# A nanobody against the helical face of NrdR

The surface this nanobody covers on the transcriptional repressor NrdR is made mostly of helices and a connecting loop, with hydrophobic side chains lying among lysines, arginines and acidic residues.

The target sequence: MRCPKCKKSETRVIDSRDTNFSRQIRRRRECESCAFRFTTFEHIEAAHFVVIKKDGSREPYQREKIESGIWKSCEKRPVTEAQIEALLNNLEDKWSAHGKEIPTKLIGKGIMDGLKKIDEVAYIRFASVYRQFKDVESFKKELAKLLE

The starting nanobody: DVQLVESGGGLVQPGGSLRLSCAASGRTGNIIVTGWFRQAPGKEREFVVAITFGGRTYDAVSLEGRFTISRDNAKNTVYLQINSLRPEDTAVYYCASIVLIDDEELNELVLVLYWGQGTLVTVSS

Here is the predicted structure of the unmutated complex.
């Protein structure tokens, strides 16, 4: 990696550490010429796939959007950051192996299958975002009470 | 598709008890919640009690705890125990389940409400 200050010389790694549950490598680097020191992070490239929506449109996968929706379903529930981090890390590995383009249905199914093992209320709350047929309205108020 | 069949209705004396059954068949693995509703003559259908797949329950407060829901996962059957029966409990009792369906033809996940045909409970006056 070329020095970002002088832009002329190679840099060398002088320290490496695992961070973020071993999903990142933090590297301290030094320029071989000007001795400038800086930090780089090494990540698995798995987060660059595209989501195909029901209508055929495409958008980049954004972990932050998915994570925010999961946390909304987990409000007031005994669900930890470690549980959700592990869930999303495992799902992202599976989705990256599927290909460069992932249907939104597969994403939703993966999240629900994971939440079902973590917390019943969070699972049902997340499932409730899907399209509901007319008759579900007659049970909806009672379902909300079950999930308080 | 899921099919729900109620049974156990009949004629009972005031103060008696009944146990209603709701047997589910078909693609039952994605049932999220099952509940009981009832409709008395000339009245709107009203909620009685529900149970989630994980066992959480909620019952209508006006029923004073006389209605207890339970589940037998091995038989795919939900039960409604009705105690201290009163003439005003006379109604057709329906079971209903909310099911998450992976609809391959629509290529989407959807929630669908299925109803049973109902079972009549008559409490003599």

Every structure and outcome here comes from computation, not from an assay. Numbering runs sequentially along each chain, rather than by an antibody scheme. All mutations are in the binder, and each variant is compared with its parent, the best design so far.

## CDR1 and CDR3 against the helices

We begin with isoleucine 32 to leucine in CDR1 and leucine 109 to phenylalanine in CDR3. The modelled interaction gets stronger. Position 32 adds target Tyr123 to its contact with Ile124, while the new ring at 109 keeps target Lys105, Lys109 and Tyr130 and also reaches Met112. Fuller hydrophobic packing at either site could explain the gain. This variant becomes the parent.

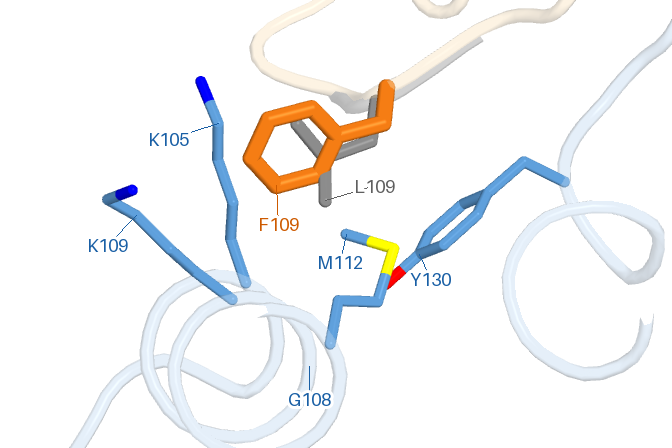
Leucine 109 to phenylalanine, with the old side chain gray, the new one orange, and target residues including Lys105, Met112 and Tyr130 blue. Dashes in these pictures mark polar contacts in a single prediction; the text follows the consensus of the predictions, so the two can differ.

With glycine 29 to serine and leucine 32 to tryptophan, the design is predicted to bind far worse. In the parent, position 29 only grazes target Lys116. Tryptophan may be too large beside target Tyr123 and Ile124, but there is no reliable pose to check.

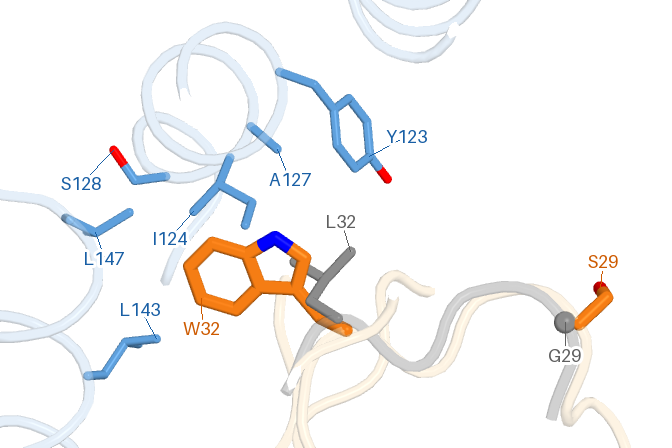
Leucine 32 to tryptophan and glycine 29 to serine, with target Tyr123, Ile124 and Ala127.

Next come threonine 57 to serine, leucine 100 to valine and phenylalanine 109 to proline. The predicted effect is strongly negative. Positions 57 and 100 keep their contacts, but proline gives up target Lys105 and Lys109, and binder Asp102 loses its salt bridge to that same Lys105. Proline's short, rigid ring may reshape CDR3.

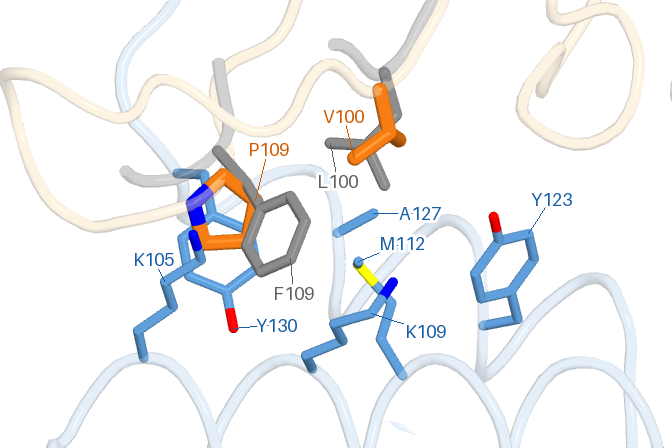
Phenylalanine 109 to proline and leucine 100 to valine, with target Lys105, Met112 and Tyr130.

## The hydrophobic surface around target Ile124 and Phe139

Take alanine 50 to tyrosine in CDR2 with glutamate 108 to phenylalanine in CDR3. The modelled interaction gets much weaker, and the binder cannot be placed with confidence. The glutamate only brushes target Lys105, whereas the alanine sits against target Phe139, so crowding at 50 is a plausible cause.

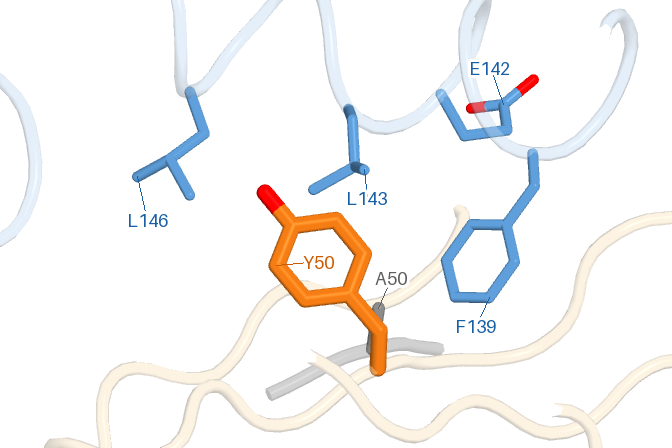
Alanine 50 to tyrosine, with target Phe139, Glu142 and Leu146.

Pairing leucine 32 to tyrosine with glycine 35 to asparagine has a large negative predicted effect. No dependable pose emerges. Both CDR1 mutations add bulk and polarity, which may suit neither target Ile124 near position 32 nor target Phe139 near 35.

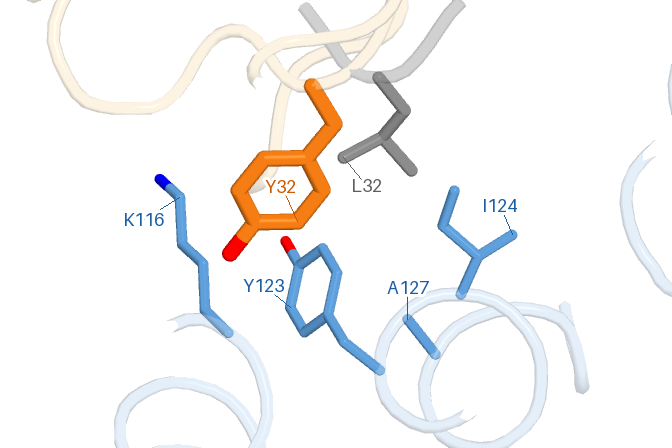
Leucine 32 to tyrosine, with target Lys116, Tyr123 and Ile124.

A variant combining leucine 32 to glycine, tyrosine 58 to tryptophan and isoleucine 98 to glycine is predicted to bind much worse. Its placement is uncertain, but the glycines remove side chains that cover target Tyr123, Ile124 and Phe139 in the parent, probably sacrificing packing and loosening the loops.

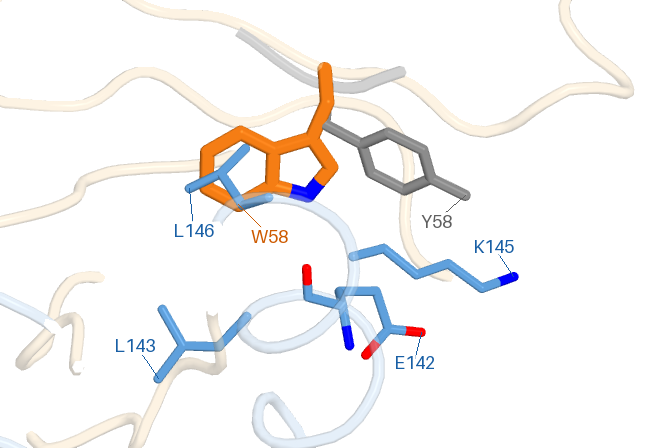
Tyrosine 58 to tryptophan, laid onto the parent's pose, with target Glu142, Lys145 and Leu146.

## CDR2 between target Glu120 and Leu146

Now tyrosine 58 to tryptophan comes with asparagine 30 to alanine, and the modelled interaction gets weaker. Position 30 loses a marginal contact with target Tyr123. Tryptophan trades target Lys145 for packing and a backbone hydrogen bond at Glu142, while binder Arg56 loses its hydrogen bonds to the backbone of target Leu146 and Glu148. The larger ring may disturb its neighbour.

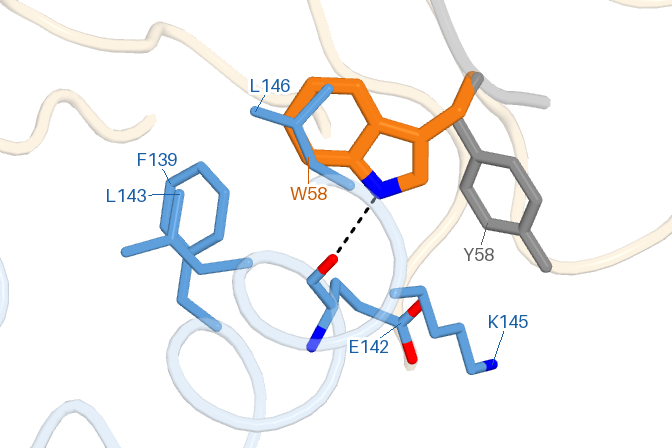
Tyrosine 58 to tryptophan, with target Phe139, Glu142, Lys145 and Leu146.

For phenylalanine 53 to glutamine plus phenylalanine 109 to methionine, the predicted effect is negative. The ring at 53 rests against target Lys116, Glu120, Tyr123 and Ile124; glutamine offers only a backbone hydrogen bond to that glutamate. Methionine lets go of target Lys109 and Met112. Both sites seem to benefit from a broad aromatic face.

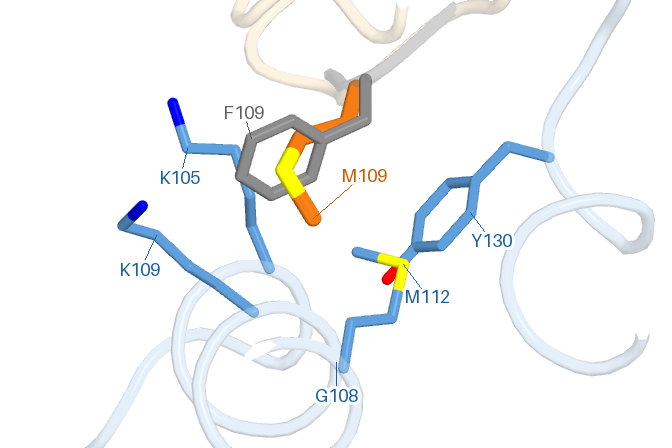
Phenylalanine 109 to methionine, with target Lys105, Lys109, Met112 and Tyr130.

## CDR3 along the target's loop

Leucine 100 to isoleucine and leucine 106 to methionine leave predicted binding about the same. They keep target Met112 and Phe133, respectively, and add target Tyr130 and Arg131. Extra contacts need not improve a design.

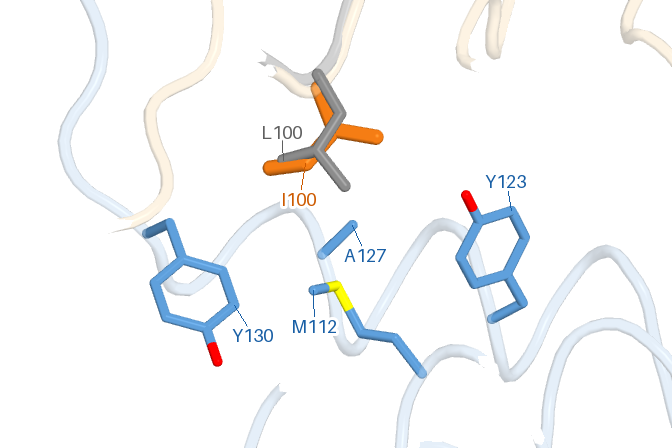
Leucine 100 to isoleucine, with target Met112 and Tyr130.

With glycine 35 to leucine and valine 110 to phenylalanine, the nanobody is predicted to bind worse. Position 110 shifts from target Phe133 to Arg131, and the new leucine finds no steady partner. Binder Val33 and Ala50 both lose target Phe139, suggesting that added bulk displaces existing packing.

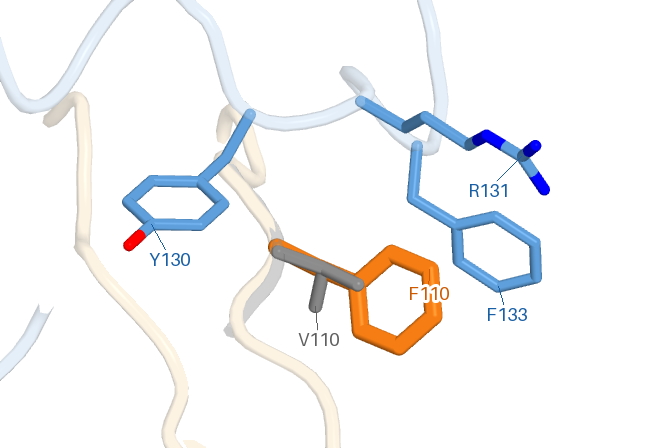
Valine 110 to phenylalanine, with target Tyr130, Arg131 and Phe133.

Consider glycine 35 to valine, aspartate 102 to glutamate and valine 110 to tyrosine. The modelled interaction gets far weaker. The salt bridge to target Lys105 survives, but tyrosine leaves target Phe133 and only skims Gln132. Binder Val33 moves from target Phe139 and Leu146 to Ile124, so bulk may again be shifting the fit.

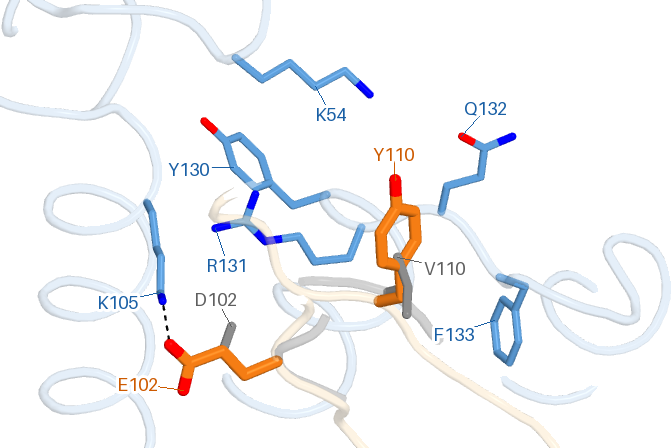
Valine 110 to tyrosine and aspartate 102 to glutamate, with target Lys105, Gln132 and Phe133.

## The contacts around target Glu120

Leucine 32 to phenylalanine, phenylalanine 53 to tryptophan and arginine 56 to valine together have a strongly negative predicted effect. Lacking a trustworthy pose, we reason from the parent. Larger side chains could crowd target Tyr123 and Ile124, and valine cannot reproduce arginine's hydrogen bonds.

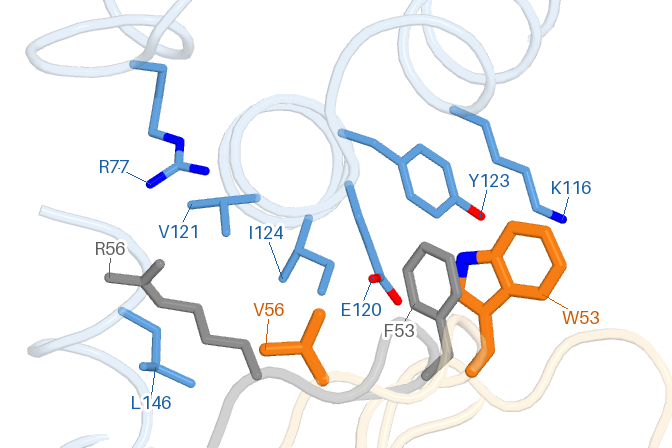
Arginine 56 to valine and phenylalanine 53 to tryptophan, with target Glu120, Tyr123, Ile124 and Leu146.

The variant carrying threonine 52 to histidine and aspartate 103 to serine is predicted to bind far worse. Its pose is also unresolved. The aspartate hardly meets the target, but the threonine hydrogen-bonds to target Glu120 while nestling against Ile124 and Leu146, a space histidine may not fit.

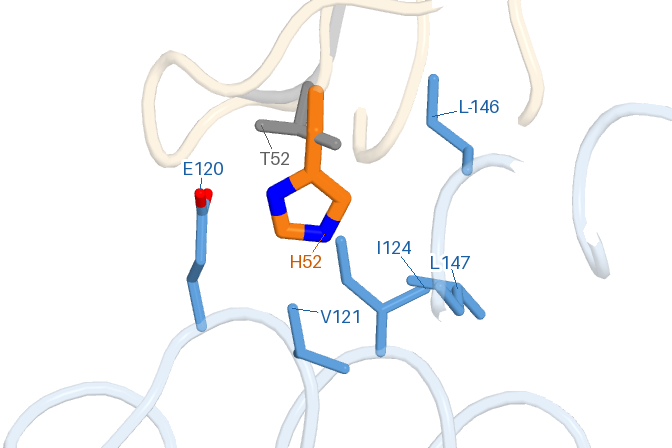
Threonine 52 to histidine, laid onto the parent's pose, with target Glu120, Ile124 and Leu146.

## The charged rim and base of CDR3

We turn to leucine 106 to glutamate, asparagine 107 to aspartate and leucine 113 to methionine. The predicted effect is positive. Position 106 exchanges packing on target Phe133 for a salt bridge with Lys54, and the hydrogen bond from 107 to target Lys105 becomes a salt bridge. Binder Asp103 also pairs with target Arg131. Methionine retains target Asp135, Val136 and Phe139, so charge complementarity is the likelier explanation, though no mutation is tested alone. All three carry forward.

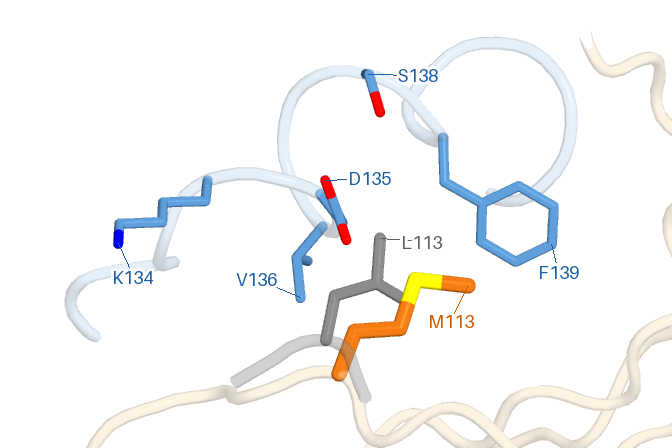
Leucine 113 to methionine, with target Asp135, Val136 and Phe139.

With isoleucine 98 to valine and valine 110 to alanine, the modelled interaction gets stronger. Position 98 still covers target Val136 and Phe139. Alanine eases away from target Arg131, while neighbouring binder Leu111 gains target Ala127. Smaller side chains may let CDR3 settle more closely. Both mutations join the parent.

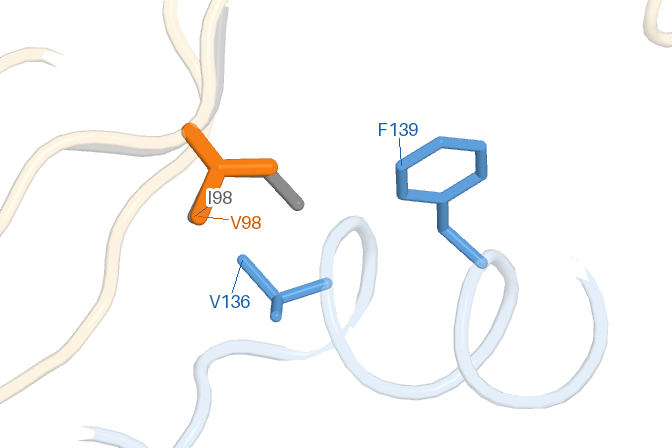
Isoleucine 98 to valine, with target Val136 and Phe139.

## CDR2 at the target's C-terminus

After tyrosine 58 to phenylalanine and aspartate 102 to glutamate, the design is predicted to bind much worse. Glutamate preserves the salt bridge to target Lys105. The ring, now without its hydroxyl, swaps target Lys145 for Phe139, and binder Arg56 loses its hydrogen bond to the backbone of target Leu146. CDR1 also sheds some packing, but these modest shifts only partly explain so large a drop.

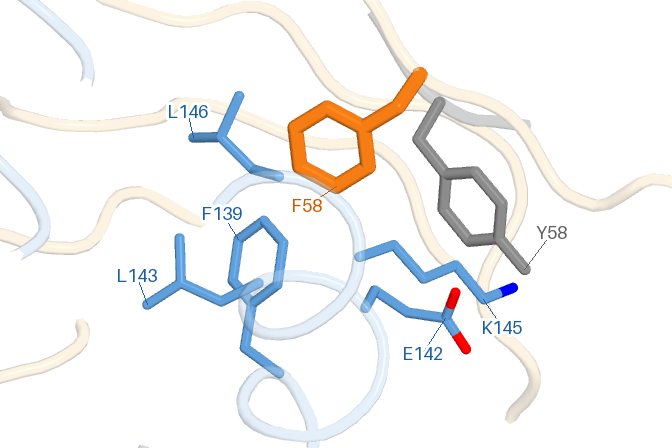
Tyrosine 58 to phenylalanine, with target Phe139, Glu142, Lys145 and Leu146.

Arginine 56 to glycine with aspartate 103 to tyrosine makes the modelled interaction much weaker. Glycine removes a positive charge near target Arg77, but forfeits packing on target Glu120 and Val121 and hydrogen bonds to the target's C-terminal backbone. Tyrosine breaks the salt bridge with target Arg131. Together, these losses apparently outweigh any relief from repulsion.

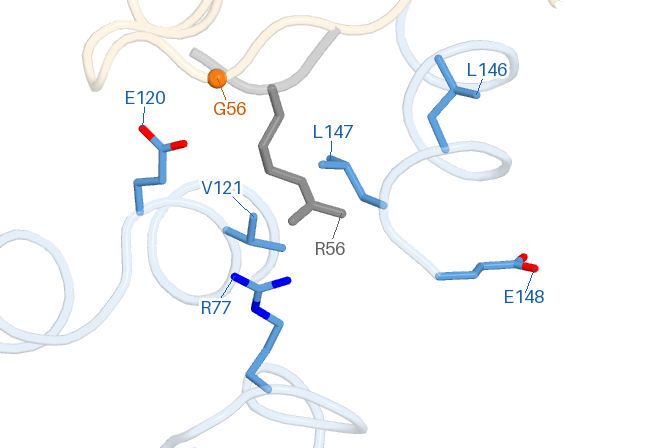
Arginine 56 to glycine, with target Arg77, Glu120, Leu146 and Glu148.

## The whole interface

The best design carries Leu32, Val98, Glu106, Asp107, Phe109, Ala110 and Met113. It is predicted to bind far better than the starting nanobody, with a confidently modelled interface.

Its sequence: DVQLVESGGGLVQPGGSLRLSCAASGRTGNILVTGWFRQAPGKEREFVVAITFGGRTYDAVSLEGRFTISRDNAKNTVYLQINSLRPEDTAVYYCASVVLIDDEEEDEFALVMYWGQGTLVTVSS

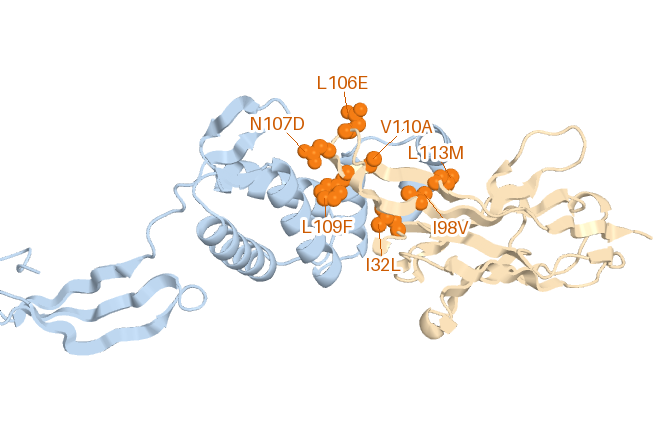
The final complex, with the target pale blue, the binder pale orange and side chains that differ from the start as orange spheres.

What does NrdR want from a binder? Because the mutations come in groups, each positional preference is an inference. The predictions favor closely fitted hydrophobic side chains: binder Leu32 and Phe53 on target Tyr123 and Ile124, binder Phe109 on target Met112 and Tyr130, and binder Val33, Phe37, Phe47, Val98 and Met113 around target Phe139.

They also favor acidic residues at binder positions 102, 103, 106 and 107, facing target Lys54, Lys105 and Arg131. In CDR2, they favor keeping Tyr58 and the hydrogen bonds of Thr52 and Arg56. Binder Leu111 pairs its backbone with the target's loop, and a small neighbour at 110 seems to suit it.

The predictions argue against aromatics or glycine at binder position 32, added bulk at 35, 50, 52 or 110, and loss of the rings at 53 and 109. Even lengthening binder Asp102 to glutamate deserves caution, since both variants containing it are predicted to bind far worse despite keeping its salt bridge.